# Designing a minibinder for a regulator of ribonuclease activity B domain

The target is a regulator of ribonuclease activity B domain-containing protein from Gammaproteobacteria, and the sequence shown may be just one of its domains. The site spans an exposed strand edge, a neighboring helix and a sheet face bordered by acidic residues.

Target sequence: MNFPNDIDGDVMRSLEENGFDFDNETQVEFNIDFKHWPLTDNEKEAIQKLYPNCELIEPEEADINNGDLFGYVQFYVLSKVDHDFIVNTQNSVTNQMKQYGGWCDSWAVGLGHA

Starting binder, 66 residues: MEVRRVFFKVGRDGPPLEAVIDLDDGTATISLRIISDRSRRGLREALRRALQRARVAARRELAALR

Predicted starting complex, target first:
Amino acid sequence: MNFPNDIDGDVMRSLEENGFDFDNETQVEFNIDFKHWPLTDNEKEAIQKLYPNCELIEPEEADINNGDLFGYVQFYVLSKVDHDFIVNTQNSVTNQMKQYGGWCDSWAVGLGHA
Amino acid sequence: MEVRRVFFKVGRDGPPLEAVIDLDDGTATISLRIISDRSRRGLREALRRALQRARVAARRELAALR
């Protein structure tokens, strides 16, 4: 397959080289970072309404001791890994989260257990 | 015993990363690798965030094996 020459395409080329099956749906992970943490209760409620299956992940003691005080919001979408889908989802989530100081910082997929 | 590979785009300008999570007898080993040398800006932040993400994934994989 031909993937666009960008960072998302680089991930997809690496997946292809590792035998990833682009014709099957998989759980695609999206992560939302924020300019502030903790989120307020109102922010949490609003975000959970938009992404009912999301998980709010708190920083761990090790992160906090290393000066990283921020958690993040994680959700999954069952989909084929397609470049348009990935870009559009990242942009849509970022636009929705902007009002809460948030952005879609990453996406991820897993490949196989050996 | 089990190896899970996770492939990331993390951060706006950081390079894409691969995490190899090697689960062996209740121990998780996480290795991060740069997939391509497309962007050098933001590498430190990308690695830090990717490690955090991979640690969460490893914990979930270990819990699933119980």

All structures and binding effects here are computed, and none has been measured. Each step edits the parent, meaning the best design so far, and is compared with it. Edits always refer to binder residues.

## The first strand and its surroundings

Loop residue V10 rests against target S106. How does V10N fare?

The calculation strongly disfavors it, and the parent stays. The variant has no reliable bound arrangement, so its contacts cannot be read. Polar asparagine may be a poor substitute for valine's nonpolar packing, or it may reshape the loop.

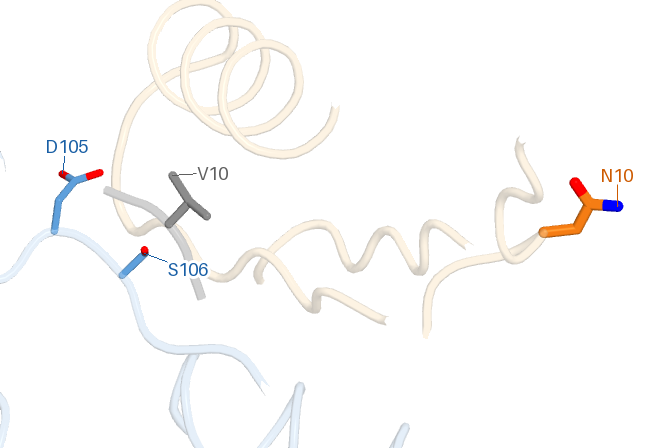
V10N is overlaid on the parent's pose near target D105 and S106, with the old side chain gray, the new one orange and target residues blue. Each close-up shows one of several predicted models, with close polar atoms joined by dashes; a bond that most other predictions lack is treated as absent in the text.

In the first strand, V6 only grazes target A108, V109 and G110, while S31 in the third strand makes no lasting contact. What does V6Y/S31T do?

It is predicted to improve binding and becomes the parent. Y6 packs against target G110, T31 stays out of contact, and binder K9 gains a salt bridge to target D8. Glycine plausibly leaves room for a ring to lie against the backbone, though neither edit is tested alone.

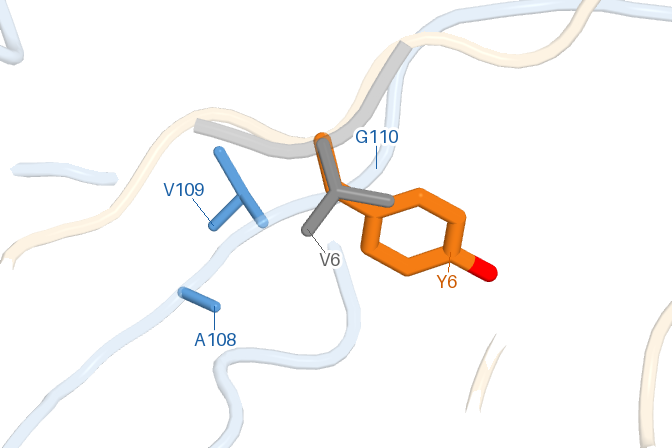
V6Y is shown with target A108, V109 and G110.

Strand residue K9 touches target I7, D8 and W107, forming a salt bridge with D8, a hydrogen bond with Q90 and a backbone pairing with W107. On the helix, R48 meets target N66 and D68. What follows from K9R/R48D?

A large predicted loss follows, and both edits are dropped. No dependable pose emerges. Aspartate near target D68 could be repelled, and arginine may fit the lysine's niche poorly, but this step cannot separate the two effects.

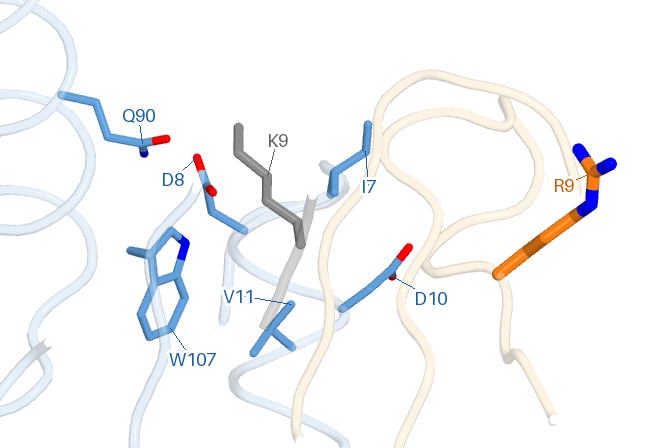
K9R is overlaid on the parent's pose among target I7, D8, Q90 and W107.

F7 lies against target S14, L15, N18 and L111 and pairs with the backbone of target V109. Loop residue P16 touches target I7 and D10. How does F7M/P16W compare?

The pair is predicted to impair binding severely and is discarded. M7 keeps the backbone bond but packs against only target L15 and L111. W16 reaches target I7, V11 and S14, while binder I35 loses target S14. Methionine may fill the ring's space poorly, and tryptophan may crowd the target helix.

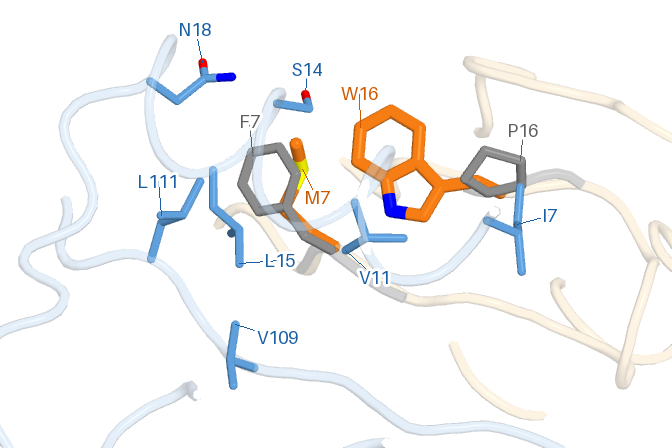
F7M and P16W are shown with target I7, V11, S14, L15, N18 and L111.

In the first strand, E2 touches target A114 and F8 sits on target A108. What is the effect of E2I/F8Y?

The calculation favors it, making this the new parent. I2 has no persistent contact, Y8 still covers target A108, and binder R5 gains a hydrogen bond to target N18, although hydrogen bonds are lost at binder G11 and R49. Removing a negative charge may suit this acidic target, but the contacts offer no clear explanation.

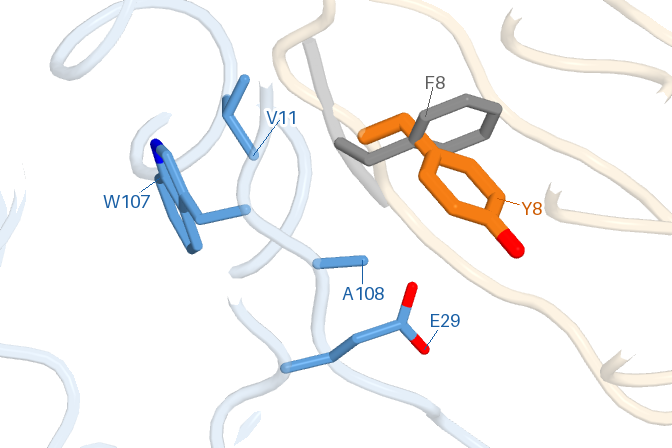
F8Y is shown with target V11, E29, W107 and A108.

Strand residue V3 skims target G112 and H113, and K9 still engages target I7, D8, Q90 and W107. Where does V3L/K9R lead?

It leads to a predicted loss, so the parent stands. L3 adds a backbone bond with target H113. R9 keeps the salt bridge to target D8 but loses the hydrogen bond to target Q90, suggesting that charge alone is not enough here. Because this variant still docks, R48D may have contributed to the earlier, larger loss.

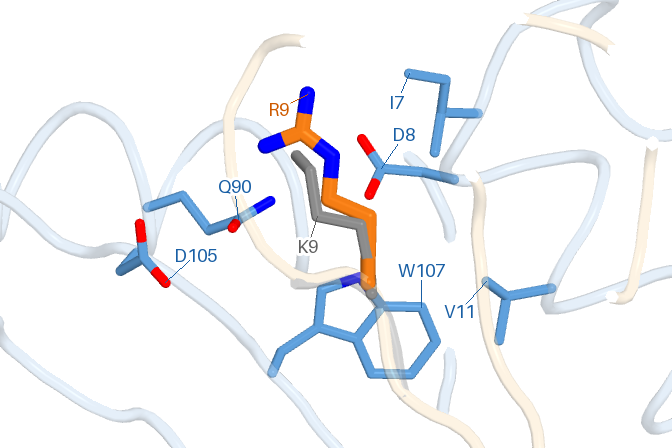
K9R is shown with target I7, D8, Q90 and W107.

## The helix and the interface loops

On the helix, R55 forms salt bridges with target E60 and D63, and R59 with target E60. What happens with R55G/R59L?

Binding is predicted to be impaired, and neither edit is kept. G55 makes no stable contact and L59 merely brushes target E60. Losing these charge pairs is the likely cost, and glycine may also loosen the helix.

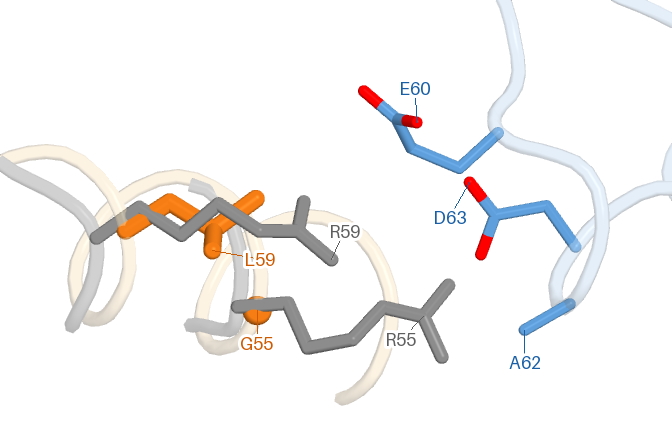
R55G and R59L are shown with target E60, A62 and D63.

Also on the helix, R49 pairs with target D33, while R60 forms a salt bridge with target E55 and hydrogen bonds with target Q74 and Y76. How does R49N/R60Q fare?

The calculation disfavors it, leaving the parent in place. N49 hydrogen-bonds to target D33, and Q60 retains the bonds to target Q74 and Y76, but both salt bridges vanish. This acidic face seems to reward positive charge beyond hydrogen bonding alone.

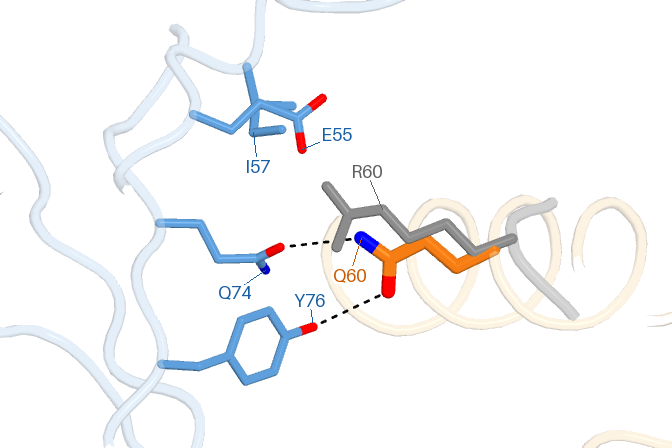
R60Q is shown with target E55, I57, Q74 and Y76.

Y8 rests on target A108, and loop residue G11 bonds backbone to backbone with target D105. What comes of Y8Q/G11R?

The result is a large predicted loss, and the pair is rejected. Q8 still touches target A108, but R11 hardly meets target D105, whose backbone bond shifts to binder R12. Binder V10 also loses target S106. The loop may need glycine's unusual backbone freedom, and the missing ring may matter too.

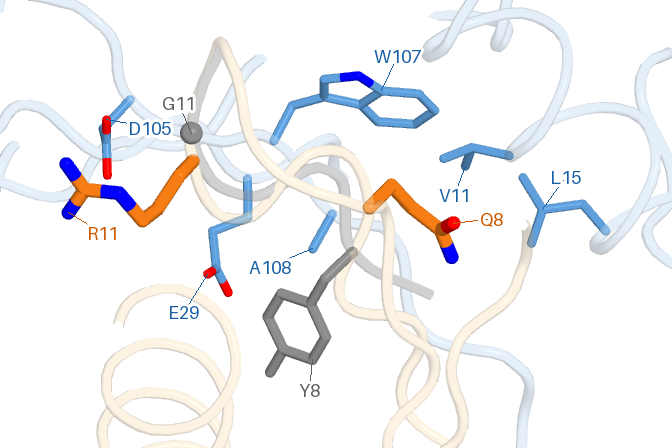
Y8Q and G11R are shown with target E29, D105, W107 and A108.

Loop residue I35 touches target S14, and R60 engages target E55, Q74 and Y76. What does I35Y/R60V do?

It is predicted to impair binding and is not carried forward. Y35 keeps target S14 and adds a hydrogen bond to target N18, but V60 loses all of the arginine's contacts. As with R60Q, the missing charge is a plausible cause, and it could mask any benefit from tyrosine.

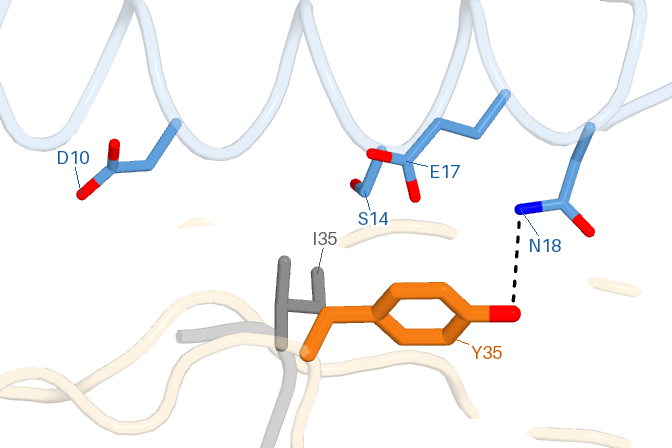
I35Y is shown with target D10, S14, E17 and N18.

V10 lies against target S106, and P16 now against target D10 and V11. How does V10A/P16F compare?

The calculation disfavors it heavily, so the parent remains. A10 scarcely reaches target D105 and S106. F16 spreads over target I7, D10, V11 and S14, and binder I35 again loses target S14. Alanine may be too small, and replacing proline may unsettle the loop despite the added contacts.

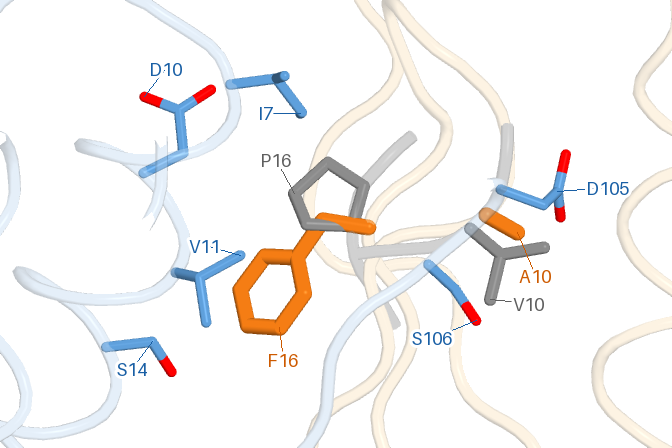
P16F and V10A are shown with target I7, D10, V11, S14 and S106.

Helix residue V56 packs against target I57. What is the effect of V56F?

Predicted binding is essentially unchanged, and valine is retained. F56 also meets target I57. Nearby, binder R49 gains a salt bridge to target D68, while binder R55 loses one to target E60. The position appears to tolerate a ring without profiting from it.

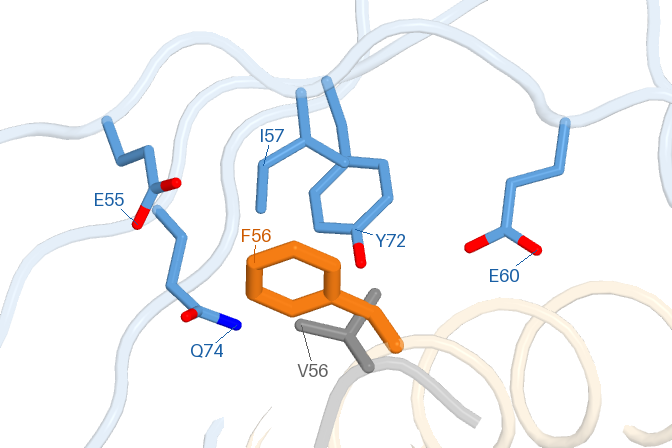
V56F is shown with target E55, I57, Y72 and Q74.

## Around the binder's first loop and the target's D68

Loop residue G14 makes only glancing contact with target I7. What follows from G14L?

This single edit brings a predicted gain and joins the parent. L14 is just as marginal against target I7, and binder P16 loses target D10, so the contacts do not explain the result. Leucine might restrict the loop to a useful shape.

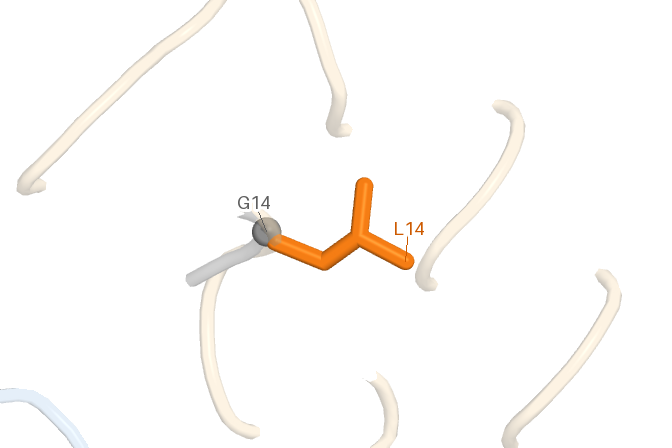
G14L is shown with no target residue near enough to be drawn.

In the same loop, R12 rests on target D105 and hydrogen-bonds to it through its own backbone, while P16 touches target I7 and V11. How does R12V/P16I fare?

Binding is predicted to be greatly impaired, and both edits are dropped. V12 leaves target D105 and only grazes target I7. I16 touches target I7, D10 and V11, but binder I35 once more loses target S14. That loss accompanies every replacement of P16, hinting that proline helps position its neighbors, although each replacement comes with a second edit.

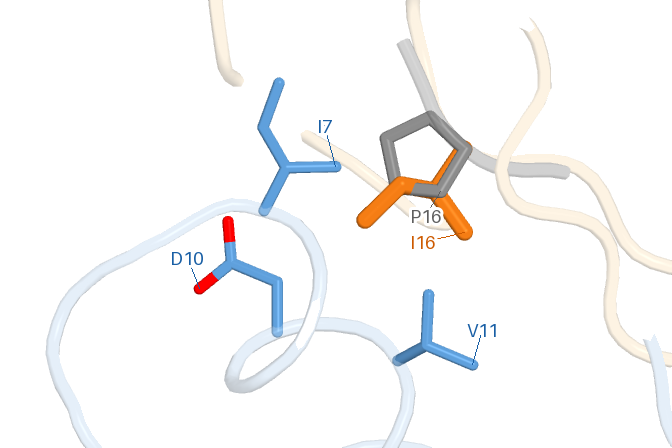
P16I is shown with target I7, D10 and V11.

K9 now contacts target I7, D8, Q90, D105, S106 and W107, and G11 pairs with the backbone of target D105. What happens with K9I/G11Y?

The calculation gives a large predicted loss, and the parent is kept. I9 barely reaches target W107 and A108, and Y11 packs against target S106. The backbone bond to target L111 moves from binder R5 to Y6, suggesting that the strand slips. Losing either lysine's polar network or glycine's flexibility could be responsible.

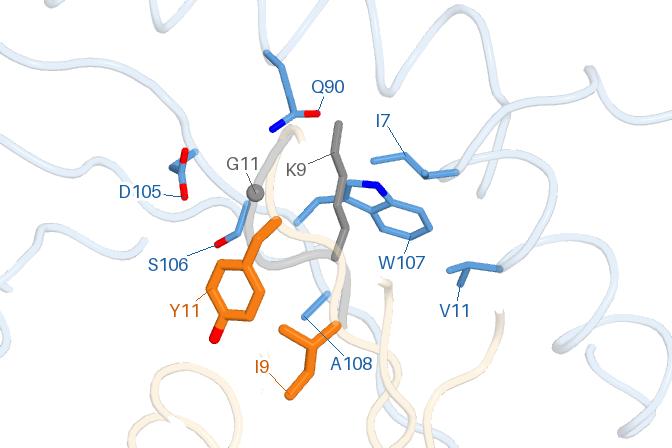
K9I and G11Y are shown with target I7, Q90, D105, S106 and W107.

L14 lightly touches target I7, and R48 forms a salt bridge with target D68. Where does L14I/R48L lead?

The pair is disfavored by the calculation and set aside. I14 remains peripheral, while L48 packs against target N66 and gives up the salt bridge. Together with R48D, this suggests a preference for positive charge here, though isoleucine could also alter the loop.

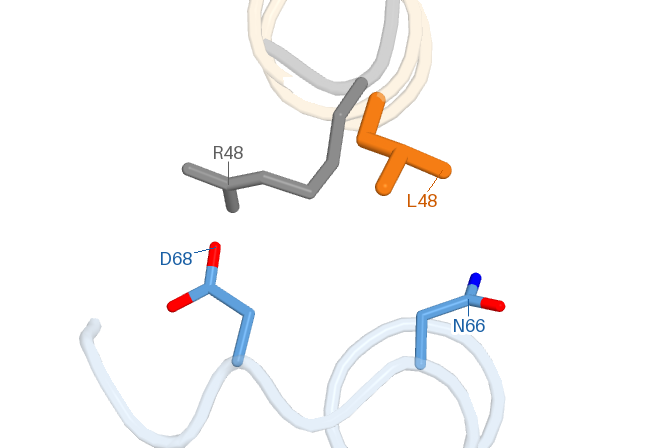
R48L is shown with target N66 and D68.

## The whole interface

The best design carries E2I/V6Y/F8Y/G14L/S31T. The calculation favors it over the start by a wide margin and models its interface with confidence.

Final binder: MIVRRYFYKVGRDLPPLEAVIDLDDGTATITLRIISDRSRRGLREALRRALQRARVAARRELAALR

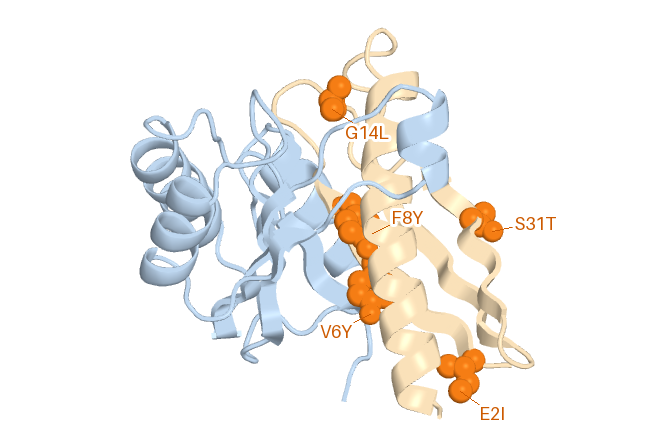
The final complex is shown with the target pale blue, the binder pale orange and side chains that differ from the start as orange spheres.

The predictions favor a binder strand that pairs through R5, F7 and K9 with target L111, V109 and W107. Along it, they favor aromatic rings at binder positions 6, 7 and 8, against target G110, L15 and A108 respectively, and lysine at 9 to reach both target D8 and Q90. In the following loop, the favored combination is V10, flexible G11, R12 beside target D105, L14 and rigid P16. Binder I35, S36 and R38 add contacts around the target's first helix, though the last two are never varied.

On the binder helix, the predictions favor arginines facing target acids: R48 with D68, R49 with D33, R55 and R59 with E60, and R60 with E55. Unedited binder R53 also pairs with target D33, and either valine or phenylalanine serves at binder position 56.

Since most edits come in pairs, individual contributions remain uncertain. The predictions nonetheless argue against neutralizing or reversing the helix's charges, replacing binder K9, V10 or P16, or putting a large side chain at binder position 11.